# Nanobody variants against a Myxococcus YncE family protein

The target is a YncE family protein from Myxococcus.

Target sequence: MDPRFSARGPGMSAVGPAGIALAPDGSTLVINTFGPGRLFVIRPGTRGQGPSVREVSLPRRLENPDGMRFAPDGRLLLVEGATRSGDGRLVRIDVLGKSRGAKVLEVLASGMESPVNLTVSDEGTVWVTEARLRDRILRGPEAALPQVFWVASLPLPR

Starting nanobody, numbered sequentially along the chain: EVQLLESGGGLVQPGGSLRLSCAASGRSISDYDMAWFRQAPGKERELVSEITTDGDISYADSVKGRFTISRDNSKNTLYLQMNSLKPEDTAVYYCNAIKYRGRKGDPYWGQGTLVTVSS

In silico complex, binder last:
Amino acid sequence: MDPRFSARGPGMSAVGPAGIALAPDGSTLVINTFGPGRLFVIRPGTRGQGPSVREVSLPRRLENPDGMRFAPDGRLLLVEGATRSGDGRLVRIDVLGKSRGAKVLEVLASGMESPVNLTVSDEGTVWVTEARLRDRILRGPEAALPQVFWVASLPLPR
Amino acid sequence: EVQLLESGGGLVQPGGSLRLSCAASGRSISDYDMAWFRQAPGKERELVSEITTDGDISYADSVKGRFTISRDNSKNTLYLQMNSLKPEDTAVYYCNAIKYRGRKGDPYWGQGTLVTVSS
């Protein structure tokens, strides 16, 4: 099968996607856009139907969402790079839950330095890379790259 | 590319008000996430307020309730109304515009306008 397909839906613009995660069902995708920060659920097409794209309703725009991973309990974890505010966050969202209306954004950690990506163990430990790239994004390629980055960990609350 | 020019800075007493303007040319500000930053002597540049292309507005905690960001697309101008000014608001204030493609951002900055709050 050709792994490339196009997806279109209401509210998708010519902005560039950043993060992607595969849901536990093995076929549903979540993608984000970096700015303005939005989330989309994509279900690949089936017989006679093309792919579906649905924007996730959120109580606020995400600030530069980036890496994403589904936790063992089926909820989505993502990082907000927070380019302008500098307040990088790790967030949990029940993005595939059946509730109507805007999804709840649960902030699990804040004050992170340009978090970029994450992973989560089966035991519920979250590991996050803090790339410290705020200056580079704000000032462009003339800004010095950091010489040190951080890897943070925290237990995933129930 | 967009060019940004700030104005409206000056010397003001504590408790006073100023309105900053950022006149844009070359491109419409409606295409960009717009923001005000400030930099006090010896400190890093910090975000003061942001208005995104889809109209979401945010403020730093230190200025909430005192500062108001707005834009007028017909005049291609971003504003910052600063009320109840305090000496700690003394800084050079910068206008910023950024447009993202993926994680790549193309930032544009004005030259800054000085605000001094002192008795």
């Amino acid at each position: 099968m050709d792994p490339r397909f196009s997806a279109r839906g209401p509210g998708m613009s010519a902005v560039g996607p950043a993060g992607i995660a595969l849901a536990p069902d093995g076929s549903t995708l979540v993608i984000n856009t970096f700015g303005p920060g939005r989330l989309f659920v994509i279900r690949p097409g089936t017989r006679g139907q093309g792919p579906s794209v649905r924007e996730v309703s959120l109580p606020r725009r995400l600030e530069n969402p980036d890496g994403m991973r589904f936790a063992p309990d089926g909820r989505l974890l993502l990082v907000e790079g927070a380019t302008r505010s500098g307040d990088g966050r790790l967030v949990r969202i029940d993005v595939l839950g059946k509730s109507r209306g805007a999804k709840v954004l649960e902030v699990l950690a804040s004050g992170m330095e340009s978090p970029v990506n994450l992973t989560v163990s089966d035991e519920g430990t979250v590991w996050v890379t803090e790339a410290r790239l705020r200056d580079r994004i704000l000032r462009g390629p003339e800004a010095a790259l950091p010489q040190v980055f951080w890897v943070a960990s925290l237990p995933l609350p129930r | 590319e967009v060019q940004l020019l700030e104005s409206g800075g000056g010397l003001v007493q504590p408790g006073g008000s100023l309105r900053l303007s950022c006149a844009a040319s070359g491109r419409s500000i409606s295409d960009y996430d717009m923001a005000w930053f400030r930099q006090a002597p010896g400190k890093e540049r910090e975000l003061v307020s942001e208005i995104t292309t889809d109209g979401d507005i945010s403020y730093a905690d230190s200025v909430k309730g005192r500062f108001t960001i707005s834009r007028d697309n017909s005049k291609n101008t971003l504003y910052l109304q600063m009320n109840s000014l305090k000496p700690e608001d003394t800084a050079v204030y910068y206008c910023n515009a950024i447009k993202y493609r993926g994680r790549k951002g193309d930032p544009y900055w004005g030259q800054g306008t000085l605000v001094t709050v002192s008795s």

All structures and binding effects described here come from computation rather than measurement.

## CDR3 and CDR1 contacts

Under Y100V and P107T, the interface with the target is predicted to become weaker. In the starting binder, these CDR3 residues cover two patches: Y100 lies against target F34 and G35, and P107 against target L138 and R139. The variant cannot be placed reliably on the target. Losing either ring could cost nonpolar contact, but the two effects cannot be separated.

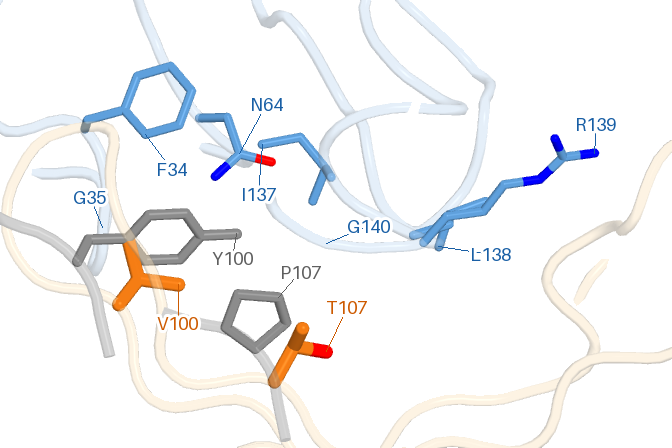
Binder changes Y100V and P107T near target F34, G35, L138 and R139, with old side chains gray, new ones orange and target residues blue. Dashes in these pictures mark polar contacts in a single prediction; some don't hold up in repeat predictions, and the text doesn't count them.

The D33N and M34D variant is expected to bind the target better. In CDR1, N33 keeps the backbone hydrogen bond that D33 makes to target R84 and adds a hydrogen bond to the backbone of target G35. Binder position 34 only grazes target R84 as either residue. The added bond is a plausible cause, although this pair does not isolate it. Both changes enter the running best.

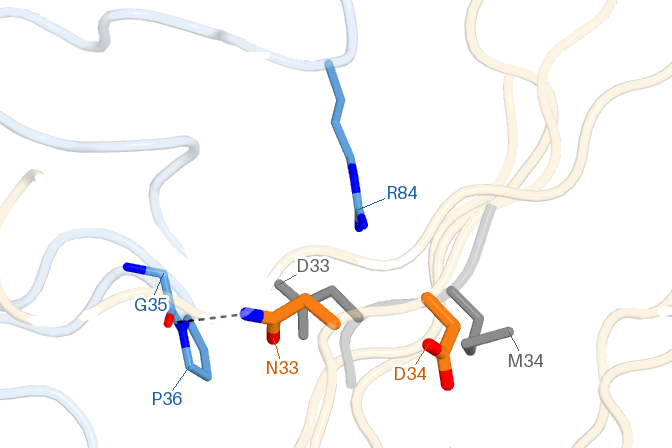
Binder changes D33N and M34D beside target G35, P36 and R84.

With R103M, predicted binding comes out weaker than for the running best. Binder R103 in CDR3 rests against target A18, F34 and D66 and forms a salt bridge with D66. Methionine offers a long side chain without the charge, and no dependable pose emerges. The charge pair probably helps anchor the loop.

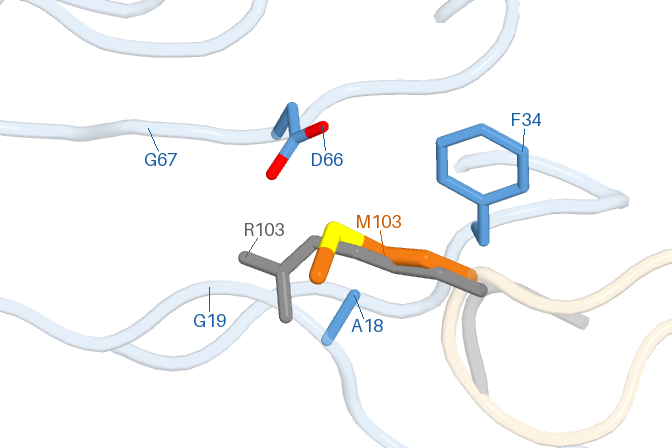
Binder change R103M near target A18, F34 and D66.

Against the running best, the N33Y variant roughly ties on predicted affinity. Tyrosine gives up the hydrogen bonds to target G35 and R84 and instead lies against target G35 and P36. Binder F37 gains contact with target L138, while binder A35 and T52 lose theirs with target R84 and P36, respectively. Gains and losses appear to cancel, and N33 stays.

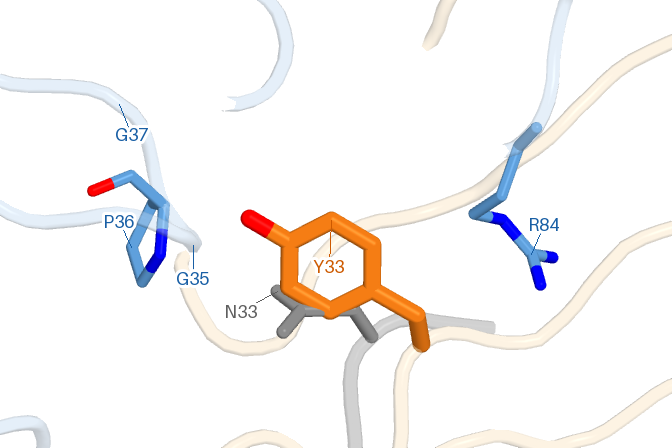
Binder change N33Y beside target G35, P36 and R84.

If we introduce D34M and R101S, what we expect to see is essentially steady binding. Binder position 34 remains marginal to target R84. In CDR3, R101 only brushes target V15, and serine makes no lasting contact; binder R103 also loses its packing against target D66. Neither changed position seems to contribute much, unless their effects offset each other. Neither change is kept.

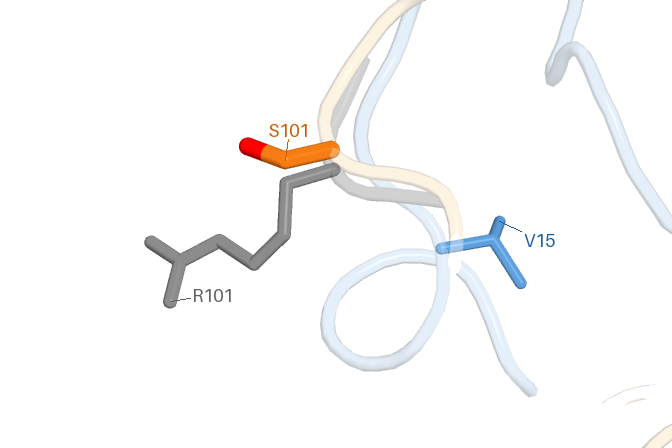
Binder change R101S near target V15.

## Around the target's F34–P36 loop and R84

Under D54N and Y100G, the modelled interface becomes much weaker. Binder D54 in CDR2 sits against target P36 and forms salt bridges with target R38 and R61, while Y100 covers target F34 and G35. Asparagine removes the charge, and glycine removes the whole side chain. No reliable pose remains, and either loss could be responsible.

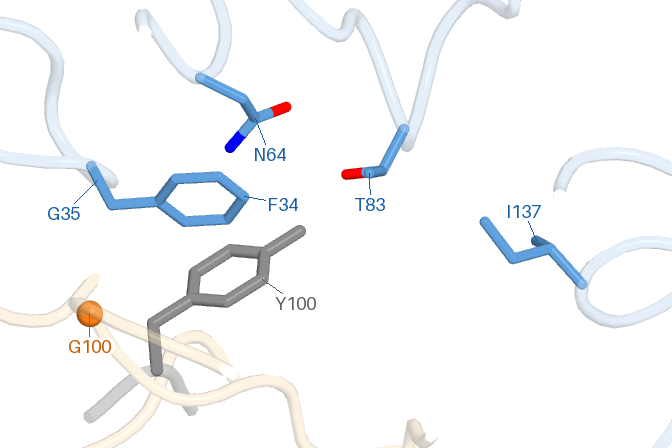
Binder change Y100G near target F34 and G35.

The A35N and I98L variant is predicted to bind far worse. Binder A35 in CDR1 and I98 in CDR3 both press against target R84, whose long side chain offers packing surface as well as charge. The variant has no well-defined position on the target. A larger, polar residue at 35 or different branching at 98 may spoil a close fit.

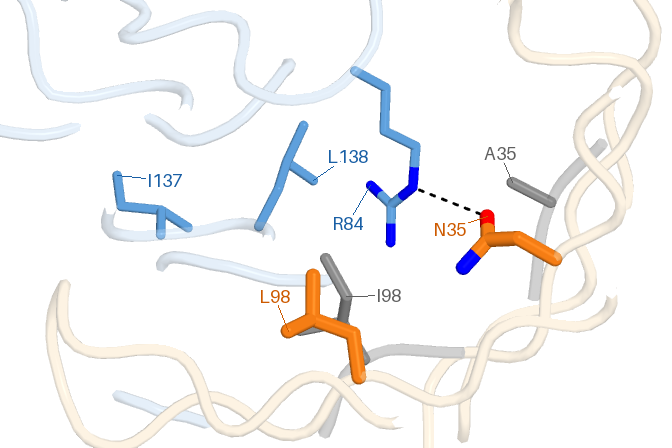
Binder changes A35N and I98L around target R84, I137 and L138.

With Y100S, computed binding comes out far weaker than for the running best. Serine offers a hydroxyl but no ring to lay against target F34 and G35, and the complex is no longer modelled with confidence. This change comes alone, so it shows that disturbing position 100 is enough to undermine the predicted interface.

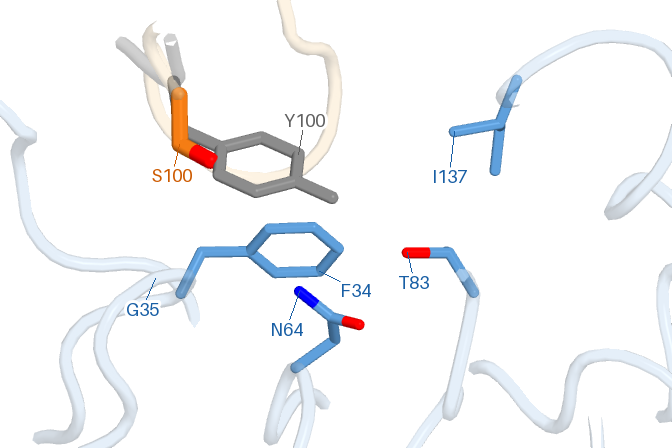
Binder change Y100S near target F34 and G35.

Against the running best, the T52Y variant wins on predicted affinity. Binder T52 in CDR2 contacts target P36, whereas tyrosine reaches both G35 and P36. A flat ring plausibly suits the exposed glycine backbone and neighbouring proline. Binder D34 also gains a backbone hydrogen bond to target R84, although binder E50 comes close to the like-charged target E63. T52Y is carried forward.

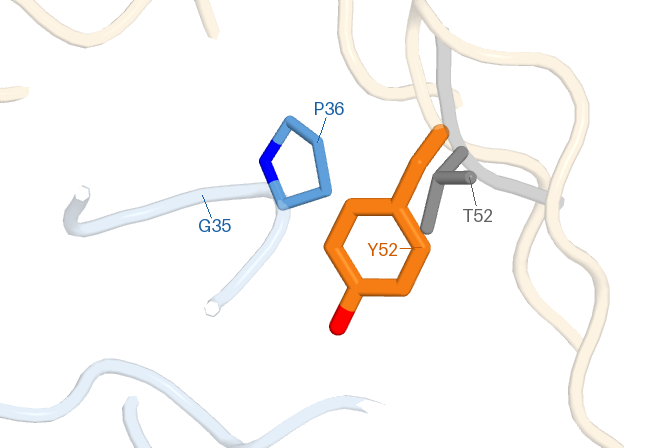
Binder change T52Y beside target G35 and P36.

If we introduce N33D, what the prediction shows is looser binding. Restoring aspartate preserves the backbone hydrogen bond to target R84 but loses the bond to target G35. Binder Y52 and D54 also lose contact with target P36. Asparagine can donate a hydrogen bond where aspartate cannot, which supports a role for N33 in the earlier gain. The tie with tyrosine suggests that packing can also engage this loop. N33 is retained.

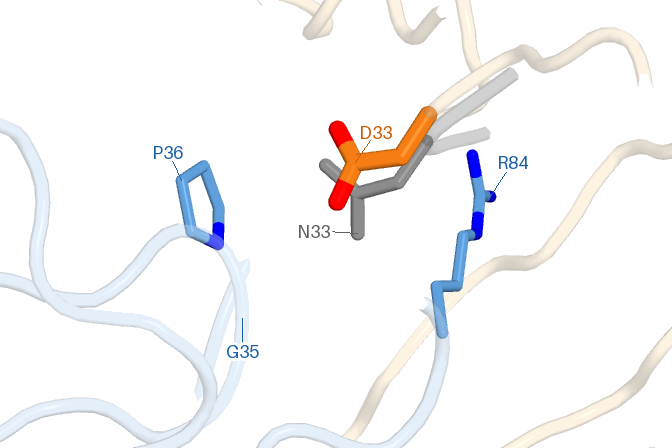
Binder change N33D beside target G35, P36 and R84.

Under Y100T, the interface is expected to become much weaker. Threonine replaces the ring over target F34 and G35 with a short, branched side chain, and no trustworthy pose results. Valine, glycine, serine and threonine all appear in variants with weaker predicted binding, the last two as lone changes. The likely requirement is a large aromatic surface, although no other large residue is tested here.

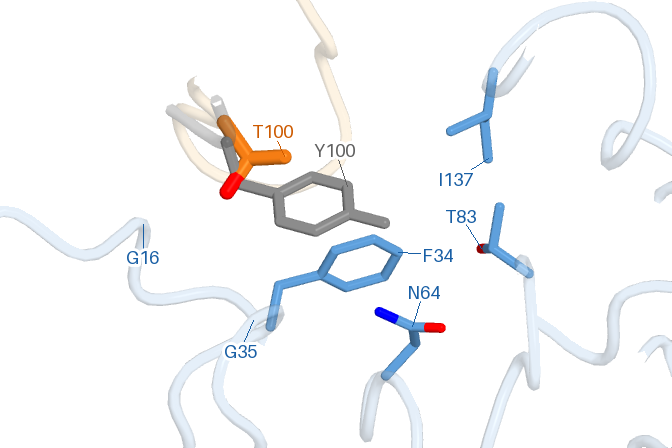
Binder change Y100T near target F34 and G35.

## The target's arginine side chains

The D54M variant is predicted to bind the target far worse. In the running best, binder D54 contacts target P36 and forms a salt bridge with target R61. Methionine holds no consistent contact with the target. A short acidic side chain appears to suit this basic patch much better than a longer, nonpolar one.

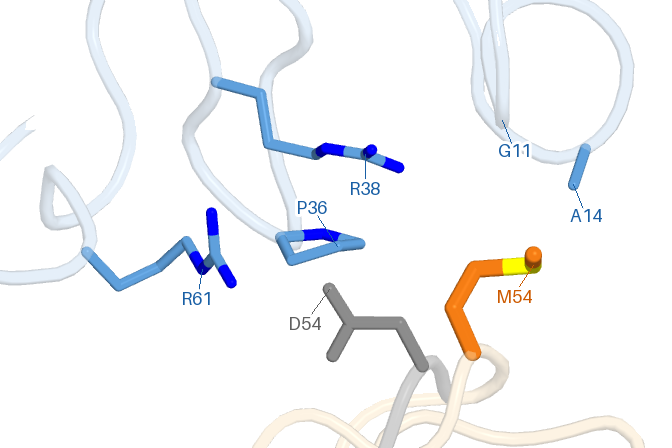
Binder change D54M near target P36, R38 and R61.

With D56A, predicted binding comes out far stronger than for the running best. Binder position 56 in CDR2 lies against target R61 as either residue, and binder D34 loses its backbone hydrogen bond to target R84. These contacts do not explain the gain. One possibility is that D56, which forms no salt bridge, sheds water at the interface without compensation, a cost that alanine avoids. D56A joins the running best.

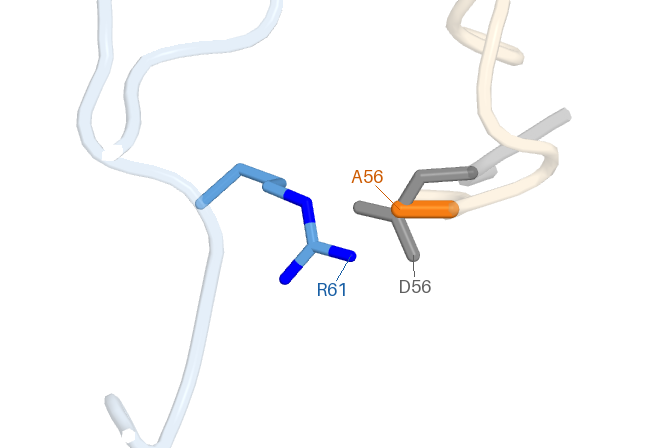
Binder change D56A beside target R61.

Against the running best, the N33S and D54T variant loses heavily on predicted affinity. Binder S33 keeps the backbone hydrogen bond to target R84 and adds another bond to that residue, but loses the one to target G35. Binder T54 retains only a hydrogen bond to target R61, in place of contact with P36 and salt bridges to R38 and R61. The lost charge pairs would fit the D54M result, but N33S may contribute too.

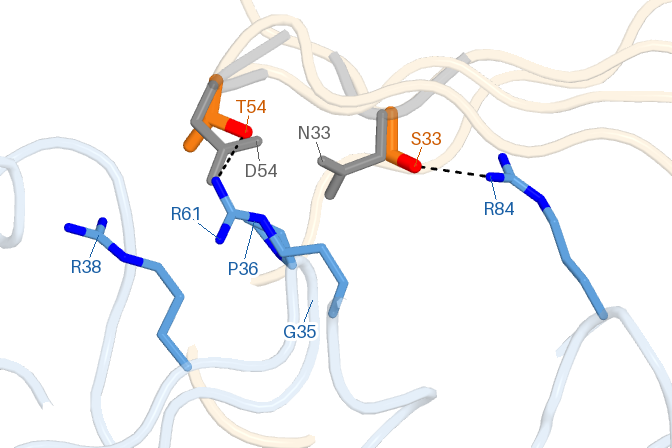
Binder changes N33S and D54T near target G35, P36, R38, R61 and R84.

If we introduce I98Q, what we expect is looser binding. Binder I98 sits firmly against target R84, whereas glutamine only skims target R84 and I137. A flexible, polar side chain probably supports the arginine less well than compact isoleucine. The change is not kept.

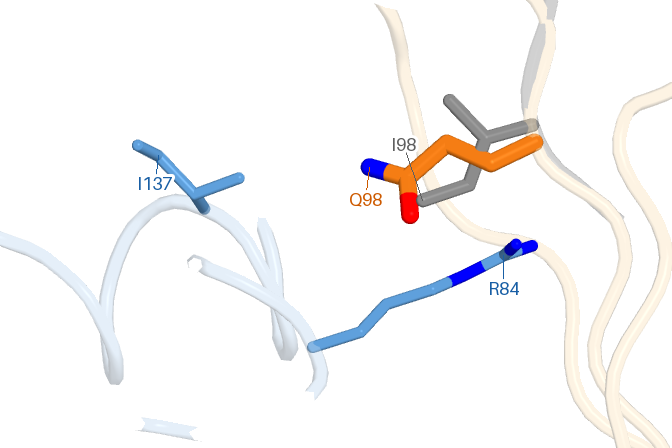
Binder change I98Q near target R84 and I137.

## The complete interface

The best design overall carries D33N, M34D, T52Y and D56A. It is predicted to bind far better than the starting nanobody, and its interface is modelled with confidence.

Final sequence: EVQLLESGGGLVQPGGSLRLSCAASGRSISDYNDAWFRQAPGKERELVSEIYTDGAISYADSVKGRFTISRDNSKNTLYLQMNSLKPEDTAVYYCNAIKYRGRKGDPYWGQGTLVTVSS

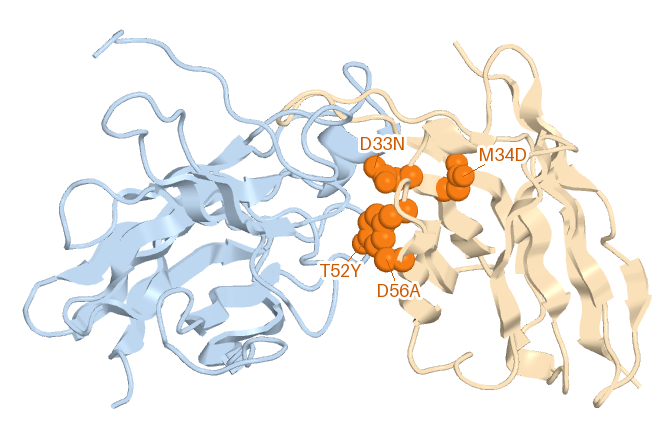
The final complex, with the target pale blue, the binder pale orange and side chains that differ from the start as orange spheres.

## What the target wants from a binder

The predictions favor enclosing target R84 with both nonpolar and polar partners. Binder A35, F37, L47 and I98 pack around it, E50 supplies a salt bridge, and N96 and the backbone of N33 supply hydrogen bonds. Nearby, binder P107 and W109 engage target L138. Of these positions, 33 and 98 are the only ones tested alone.

At the target's F34–P36 loop, they favor tyrosines at binder positions 100 and 52, with a hydrogen-bonding asparagine at 33, where tyrosine does about as well. They also favor charges with direct partners: binder D54 against target R38 and R61, and binder R103 against target D66. Position 56 does better with small, neutral alanine than with aspartate, despite its closeness to target R61.

The changes to avoid, on these predictions, are small residues at binder position 100, loss of charge at 54 or 103, aspartate at 33 or 56, and glutamine at 98.